Substitutions in an antibody Fv against flagellar assembly factor FliW

Target, FliW from Bacillaceae: MHIETKYHGTVTVTNEQCLQFNNGIPSFEEEKTFALLPFGEEATPFYILQSTNEPGLAFVVMTPFTFFPDYEAKLSDQTVEDLAIADPAEVQLLVILTLKDTLQASTANLRGPIVVNTRTREAKQIALTETDYHTRHPLEAAQPAGQKGE

Starting antibody: VH: QVQLQESGPGLVKPSETLSLTCTVSGGGDEITAMSWIRQPPGKGLEWIGYIFFLGLINYNPSLKSRVTISVDTAKNQFSLNLNSVTAADTAVYYCARVSLYQDDTGIQYEIMSVWGQGTPVTVSS VL: DIVMTQSPLSLPVTPGEPASMSCRSSQSLVSSSGINYVDWYLQKPGQSPQLLIYLNSNRHSGVSDRFSGSGSGTNFTLKISRVEAEDVGVYYCMQNLRTHYTFGPGTKVDIK

Modelled complex:
């Protein structure tokens, strides 16, 4: 399928590149299908979650463990049932980034992860309730990596 | 107070490669995204392409077969290469920093907030 | 391609008076949430472009409150409430909905 995208221009996506949000994403409940697009040719933890219908609607997301190795998202029984998760190996976690002018000033929403069933391609953004995580965790809490020219 | 400076040869022969560098100074080491834009003499602005941090690159389809944008993060330099130039590629070339903002609704958007001075390039034999 | 058009292409103005110019897109630039993805730039004589208005109605830092943007969907307007001599130049609209980004041809503002 051909879609217009915010950052990648016109692209052809397969069903395997798409995620189904049966109830949309909070604040965007009518948007059911998003394509998960890599940033570029090299493997990175970063992706674009692109609405297949609204070209201007895209989220920068990442796998959280590169920056937050101790990250945990305990899934409720309802979430496991809603996504038809049969095996923990089917679960992929993504978190939405708020990008700033630098990577080190950018933040991740660790309280509201997107849970993906990699077998079914169904996904849901959840809200963690029994956690100290919040919506704006700095990506470089200790040291800005890019600022030192490393 | 980020400053951008384009540099490169002012004159390029037809069929050769135009190579430009944008150097970023002031304000910080790393920027999230950079665009290249050009303006033919007496004409309007044409977006060439951009590089989004960590290497997401996209080009104007009319130039895609001839253009390469790259970054050297150690030097904080962005490069533009345009192959097989013709007289139609004569223009002032600009680099522009893309800034990212998130509004109160959570929508993230990109603006070209800071532009370089521009560097004129003439393609002539 | 999203084609951007502007009118008038030339706009003579008198200092102290209001001025208005239009931008039209070949496709809707409004999102389902009501955000209009159009930006406005001013290029003063001999200078590089500078951002004035982003997302239709937001003034960039340091831009005078004499400038305002309005419109929705495919039709957009930039207004100057009181023209000053420093406002001369070419005003470009740009769609910021999706890549590849496209500019209008510009409205050249000159003092009468």
């Amino acid at each position: 399928m051909h879609i217009e995208t915010k950052y990648h221009g016109t692209v052809t996506v397969t069903n395997e590149q798409c995620l189904q949000f049966n109830n949309g994403i909070p604040s965007f409940e009518e948007e059911k299908t998003f394509a998960l697009l890599p940033f570029g040719e090299e493997a990175t933890p970063f992706y674009i979650l692109q609405s297949t219908n609204e070209p201007g609607l895209a989220f920068v997301v990442m796998t959280p463990f590169t920056f937050f190795p101790d990250y945990e998202a305990k899934l409720s029984d309802q979430t496991v049932e809603d996504l038809a998760i049969a095996d923990p190996a089917e679960v992929q976690l993504l978190v939405i980034l708020t990008l700033k002018d630098t990577l080190q000033a950018s933040t991740a929403n660790l309280r509201g992860p997107i849970v993906v069933n990699t077998r079914t391609r169904e996904a849901k953004q959840i809200a963690l309730t029994e956690t100290d995580y919040h919506t704006r965790h700095p990506l470089e809490a200790a040291q800005p990596a890019g600022q030192k020219g490393e | 107070q980020v400053q951008l400076q384009e540099s490169g040869p002012g004159l390029v022969k037809p069929s050769e490669t135009l190579s430009l560098t944008c150097t970023v100074s002031g304000g910080g080491d790393e920027i999230t995204a950079m665009s290249w834009i050009r303006q033919p003499p007496g004409k309007g602005l044409e977006w060439i392409g951009y590089i989004f941090f960590l290497g997401l690159i996209n080009y104007n389809p009319s130039l895609k077969s001839r253009v390469t944008i790259s970054v050297d993060t150690a030097k904080n330099q962005f490069s533009l290469n345009l192959n097989s130039v013709t007289a139609a590629d004569t223009a002032v070339y600009y680099c522009a920093r893309v800034s990212l903002y998130q509004d109160d609704t959570g929508i993230q958007y990109e603006i070209m907030s800071v532009w370089g001075q521009g560097t004129p390039v003439t393609v002539s034999s | 391609d999203i084609v951007m058009t502007q009118s008038p292409l030339s706009l003579p103005v008198t200092p102290g008076e209001p001025a208005s110019m239009s931008c039209r897109s070949s496709q809707s630039l409004v999102s389902s949430s009501g955000i209009n993805y159009v930006d406005w730039y001013l290029q003063k004589p001999g200078q590089s472009p500078q951002l004035l208005i982003y997302l239709n109605s937001n003034r960039h830092s340091g831009v005078s409150d004499r400038f305002s943007g309005s419109g929705s969907g495919t039709n957009f307007t930039l207004k100057i409430s009181r023209v000053e001599a420093e406002d001369v130049g070419v005003y470009y609209c740009m769609q910021n909905l999706r890549t590849h980004y496209t500019f209008g041809p510009g409205t050249k503002v000159d003092i009468k």

The site on FliW takes in the stretch from Glu4 to Gly9, the rings of Phe28, Phe39 and Phe46, and the segments Glu54 to Val60 and Leu97 to Leu103. Antibody residues are marked HC (heavy chain) or LC (light chain) and numbered sequentially along each chain; unmarked residues belong to FliW. All structures and binding outcomes here are computed predictions, with no assay behind them.

1. What does HC Tyr109Glu do in CDR-H3, where the tyrosine only grazes Lys6? Predicted affinity decreases, so the starting antibody remains the working design. The glutamate finds no stable partner and HC Asn58 leaves His8, but other contacts form, leaving the cause unclear.

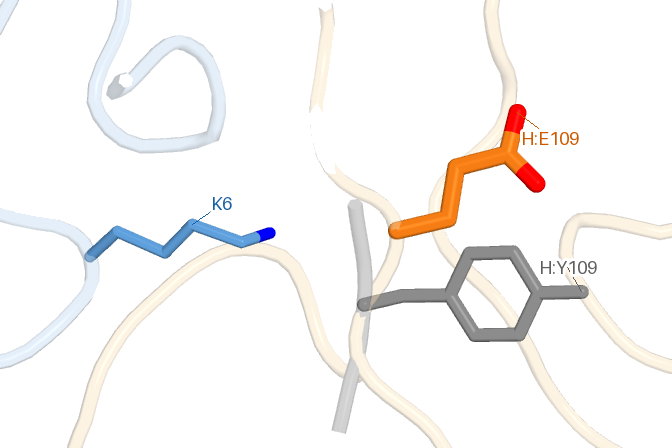
HC Tyr109Glu near Lys6, with the old side chain gray, the new one orange and target residues blue. Here and below, any dashes link polar atoms that lie close in one sampled model; a bond that most other predictions lack is treated as absent in the text.

2. How does LC Ser31Asn fare, at a CDR-L1 position that brushes Glu54? Predicted affinity is essentially unchanged, and the serine stays. Asparagine makes the same marginal contact, apparently adding nothing.

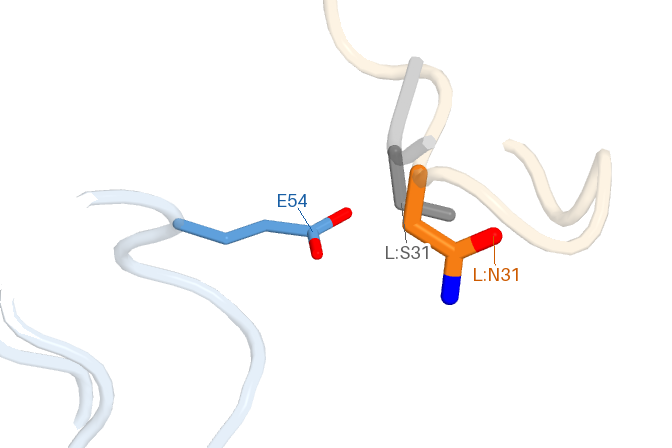
LC Ser31Asn beside Glu54.

3. What follows from HC Phe52Ser + LC Ser32Gly? The CDR-H2 phenylalanine rests against Phe39 and Leu99, while the CDR-L1 serine hydrogen-bonds to Glu54. The design is predicted to bind worse and is dropped. Its placement is too uncertain to assign contacts, so the loss of either side chain could be responsible.

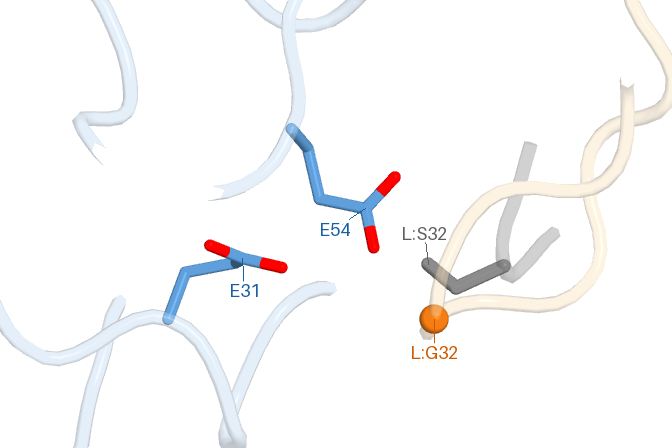
LC Ser32Gly with Glu31 and Glu54.

4. What about LC Ser33Asn + LC Thr99Ser? The CDR-L1 serine has no lasting contact; the CDR-L3 threonine touches Tyr7 and hydrogen-bonds to the backbones of Lys6 and Gly9. Predicted affinity increases, making this the working design. LC Asn33 reaches Phe28, while LC Ser99 gives up only the Gly9 bond. The added packing may explain the gain, though neither substitution is tested alone.

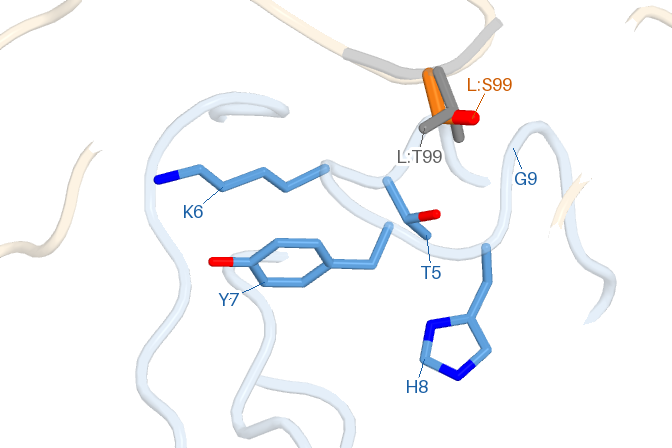
LC Thr99Ser along Thr5 to Gly9.

5. Does HC Asp29Tyr + HC Phe53Met make a difference? The CDR-H1 aspartate skims Thr102, and the CDR-H2 phenylalanine sits among Phe39, Phe46, Leu99 and Leu103. Predicted binding stays about level, and neither is kept. The tyrosine settles on nothing, while methionine retains all those neighbors but Phe46, suggesting that a flexible hydrophobic chain can serve here.

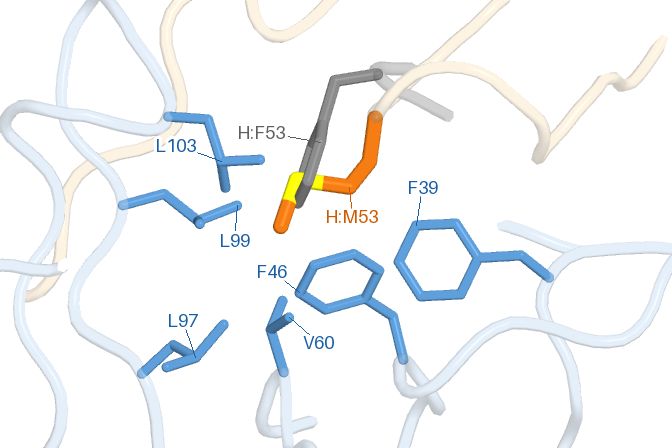
HC Phe53Met among Phe39, Phe46, Leu99 and Leu103.

6. What happens with HC Leu100Ile + LC Ser99Lys? The CDR-H3 leucine lies against Leu99; the serine touches Tyr7 and shares a backbone hydrogen bond with Lys6. Predicted affinity decreases, and the pair is set aside. Both new residues keep their partners, but the Lys6 bond is no longer between backbones, and HC Tyr50 loses Tyr7. The long lysine may disturb the fit around this target loop, though isoleucine could share the blame.

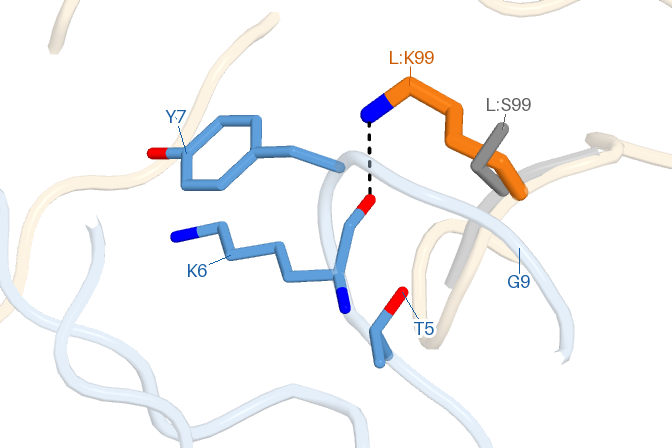
LC Ser99Lys near Thr5, Lys6, Tyr7 and Gly9.

7. What is the effect of HC Phe52Asn, replacing a ring that now contacts Tyr7, Phe39 and Leu99? This design is predicted to bind worse, so phenylalanine stays. Asparagine hardly reaches Tyr7, and HC Tyr50 loses its hold there too. A small polar amide probably cannot cover this hydrophobic surface.

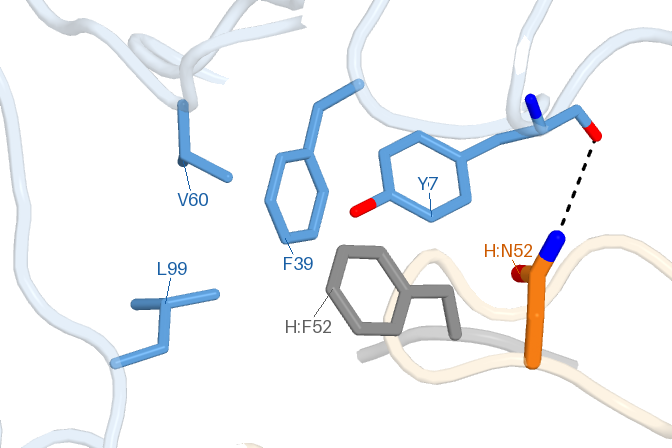
HC Phe52Asn with Tyr7, Phe39, Val60 and Leu99.

8. How does HC Glu110Phe compare, given that this CDR-H3 glutamate forms a salt bridge with Lys6 and both touches and hydrogen-bonds to Tyr7? Predicted affinity holds roughly steady, and the working design stands. Phenylalanine keeps only the packing against Tyr7. Either the polar bonds contribute little, or the larger nonpolar surface compensates.

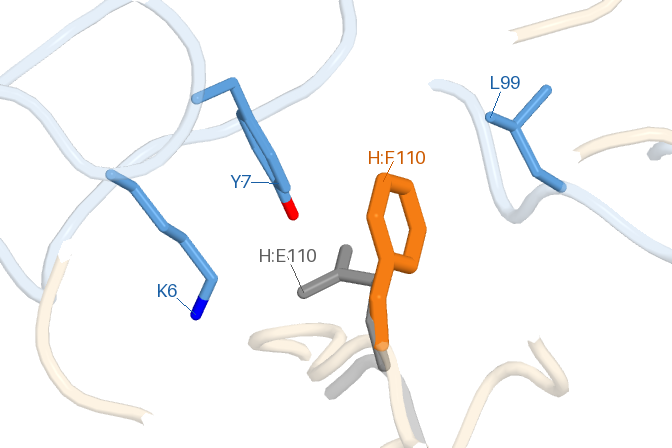
HC Glu110Phe near Lys6, Tyr7 and Leu99.

9. What comes of HC Phe53Leu, where the ring meets Phe39, Phe46, Leu99 and Leu103? The design is predicted to bind about equally well and is not adopted. The leucine makes no persistent contact, but HC Leu54 and HC Thr32 engage Leu103, so other residues may make up for the ring.

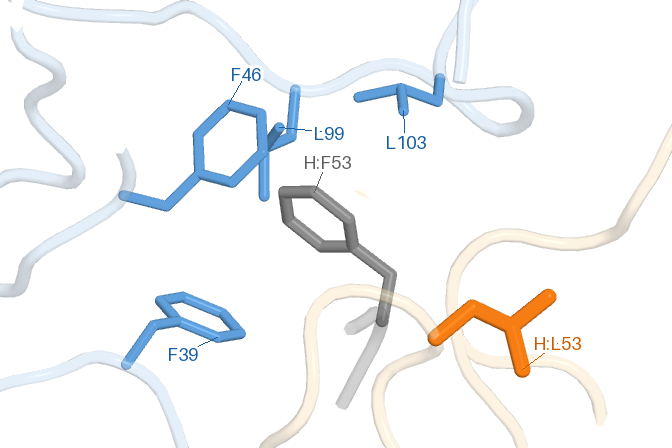
HC Phe53Leu with Phe39, Phe46, Leu99 and Leu103.

10. What does HC Phe52Pro + HC Ile107Leu bring? The phenylalanine contacts Tyr7, Phe39 and Leu99, and the CDR-H3 isoleucine meets Phe28, Leu57 and Phe59. Predicted affinity decreases sharply, and both are discarded. No reliable binding arrangement emerges. Proline removes the aromatic ring and may distort CDR-H2, but its effect cannot be separated from leucine's.

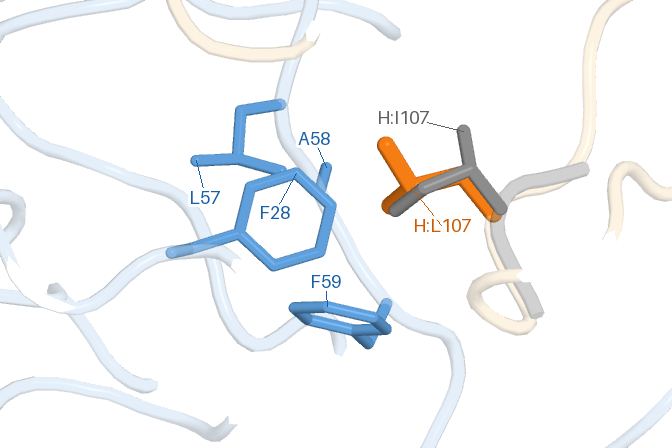
HC Ile107Leu beside Phe28, Leu57, Ala58 and Phe59.

11. How does HC Ser99Arg fare in CDR-H3, where serine scarcely reaches Asp101? It is predicted to bind better and joins the working design. Arginine lies against Asp101 and forms a salt bridge, its length and positive charge probably suiting this acidic residue. The antibody also shifts: the HC Leu100 backbone bonds to Asp101 and HC Tyr101 meets Thr98 and Lys100, while HC Phe52 leaves Phe39.

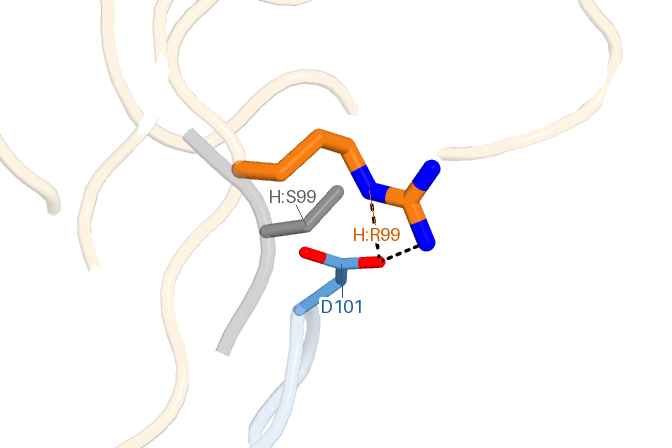
HC Ser99Arg beside Asp101.

12. What results from HC Leu56Tyr + HC Thr105Ser? The CDR-H2 leucine nestles against Tyr7, His8 and Phe39, while the CDR-H3 threonine just brushes Phe28. The design is predicted to bind far worse and is dropped. It yields no trustworthy contacts; the bulkier tyrosine may crowd the site, though the serine could also matter.

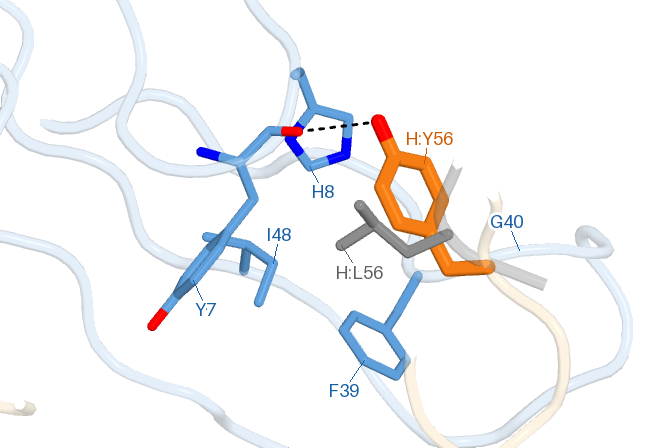
HC Leu56Tyr among Tyr7, His8, Phe39, Gly40 and Ile48.

13. What about LC Ser31Tyr + LC Tyr37Asn in CDR-L1? The serine lightly touches Glu54, as the original tyrosine does Lys6 and Gly56. Predicted affinity decreases, so neither is retained. LC Tyr31 lies against Glu54 and Gly56, bonding to the latter's backbone, but LC Asn37 has no stable contact. CDR-H3 also rearranges and loses its backbone bond to Asp101; these losses may outweigh the gains.

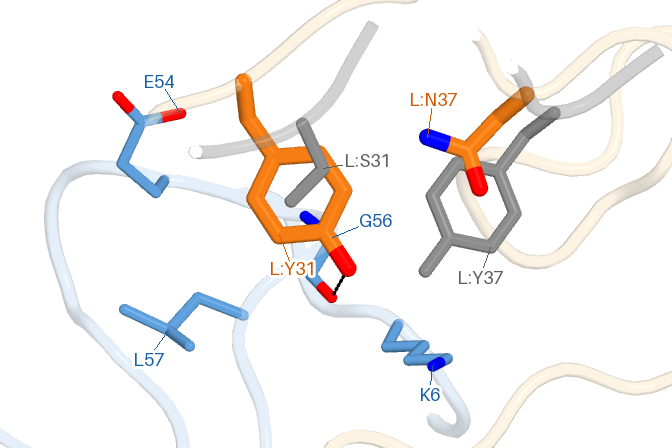
LC Ser31Tyr + LC Tyr37Asn near Lys6, Glu54, Gly56 and Leu57.

14. What happens with HC Gln108Leu + LC Ser31Val? The CDR-H3 glutamine touches Lys6 and hydrogen-bonds to the Gly56 backbone, and the serine grazes Glu54. Predicted affinity increases greatly, and both enter the working design. HC Leu108 fits against Lys6, Tyr7, Ala58, Phe59 and Val60, while LC Val31 meets Gly56 and Leu57. Burying more nonpolar surface is the likely reason, although contacts change elsewhere and each substitution's share is unknown.

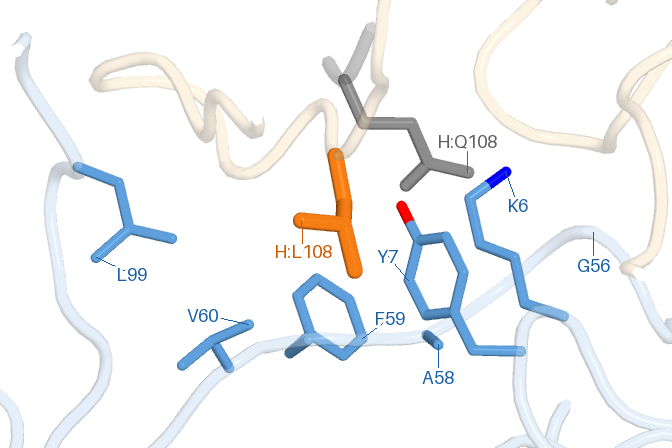
HC Gln108Leu among Lys6, Tyr7, Ala58, Phe59 and Val60.

15. What does HC Tyr50Ala do in CDR-H2, where the tyrosine leans on Tyr7 and hydrogen-bonds to its backbone? Predicted affinity decreases steeply, so tyrosine stays. Alanine makes no lasting contact, and hydrogen bonds to Phe39, Thr98 and Asp101 disappear elsewhere. The ring and its hydroxyl probably help seat the wider interface.

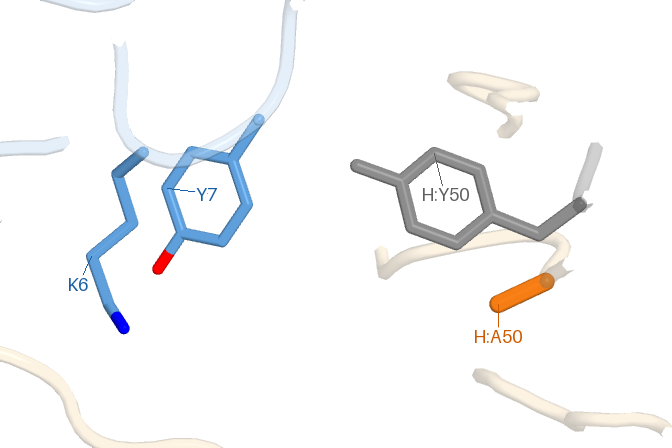
HC Tyr50Ala beside Lys6 and Tyr7.

16. How does HC Phe52Asn behave now that the ring contacts only Tyr7? The design is predicted to bind much worse and is rejected. Asparagine has no steady partner, HC Tyr50 again loses Tyr7, and HC Leu56 loses its backbone bond with Phe39. This suggests that the ring also supports its CDR-H2 neighbors.

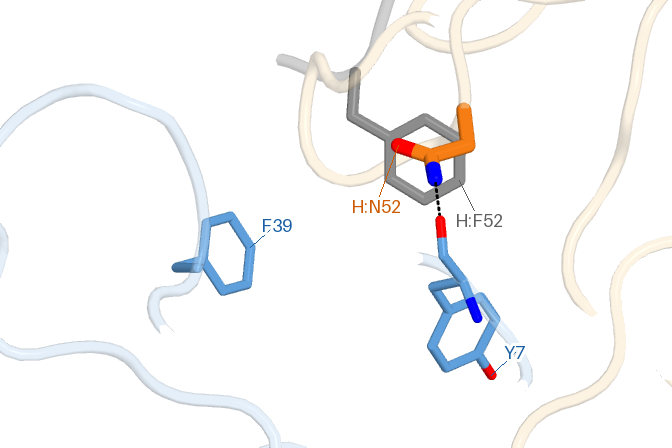
HC Phe52Asn with Tyr7 and Phe39.

The best design overall is design 14, carrying HC Ser99Arg + HC Gln108Leu + LC Ser31Val + LC Ser33Asn + LC Thr99Ser. It has a confidently modelled interface and is predicted to bind far better than the starting antibody.

Its sequence: VH: QVQLQESGPGLVKPSETLSLTCTVSGGGDEITAMSWIRQPPGKGLEWIGYIFFLGLINYNPSLKSRVTISVDTAKNQFSLNLNSVTAADTAVYYCARVRLYQDDTGILYEIMSVWGQGTPVTVSS VL: DIVMTQSPLSLPVTPGEPASMSCRSSQSLVVSNGINYVDWYLQKPGQSPQLLIYLNSNRHSGVSDRFSGSGSGTNFTLKISRVEAEDVGVYYCMQNLRSHYTFGPGTKVDIK

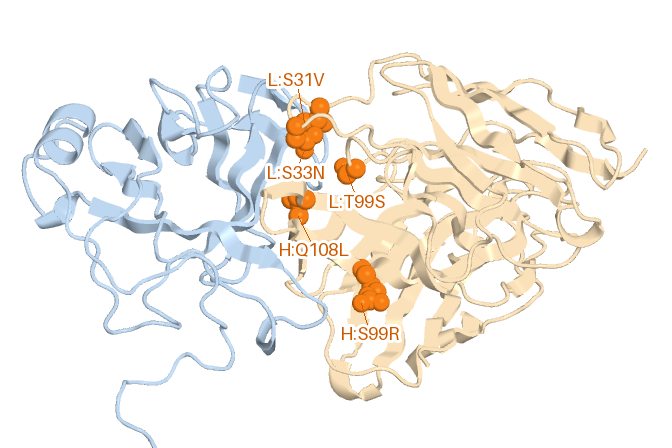
The final complex, with FliW pale blue, the antibody pale orange and the substituted side chains as orange spheres.

What does FliW want from a binder? The predictions favor surrounding Tyr7 with aromatic rings at HC 50 and HC 52, and meeting Asp101 with a long, positive side chain at HC 99. They also favor two pairs, each assessed only as a whole. One is leucine at HC 108 with valine at LC 31, covering Gly56 to Val60. The other is asparagine at LC 33, against Phe28, with a small serine at LC 99, beside the Lys6 backbone. HC 53 and HC 110 appear tolerant of the hydrophobic replacements tried.

The predictions argue against giving up the ring at HC 50 or HC 52, and against glutamate at HC 109. Tyrosine at HC 56, lysine at LC 99 and the combination LC Ser31Tyr + LC Tyr37Asn also look unfavorable, although that evidence comes only from paired substitutions.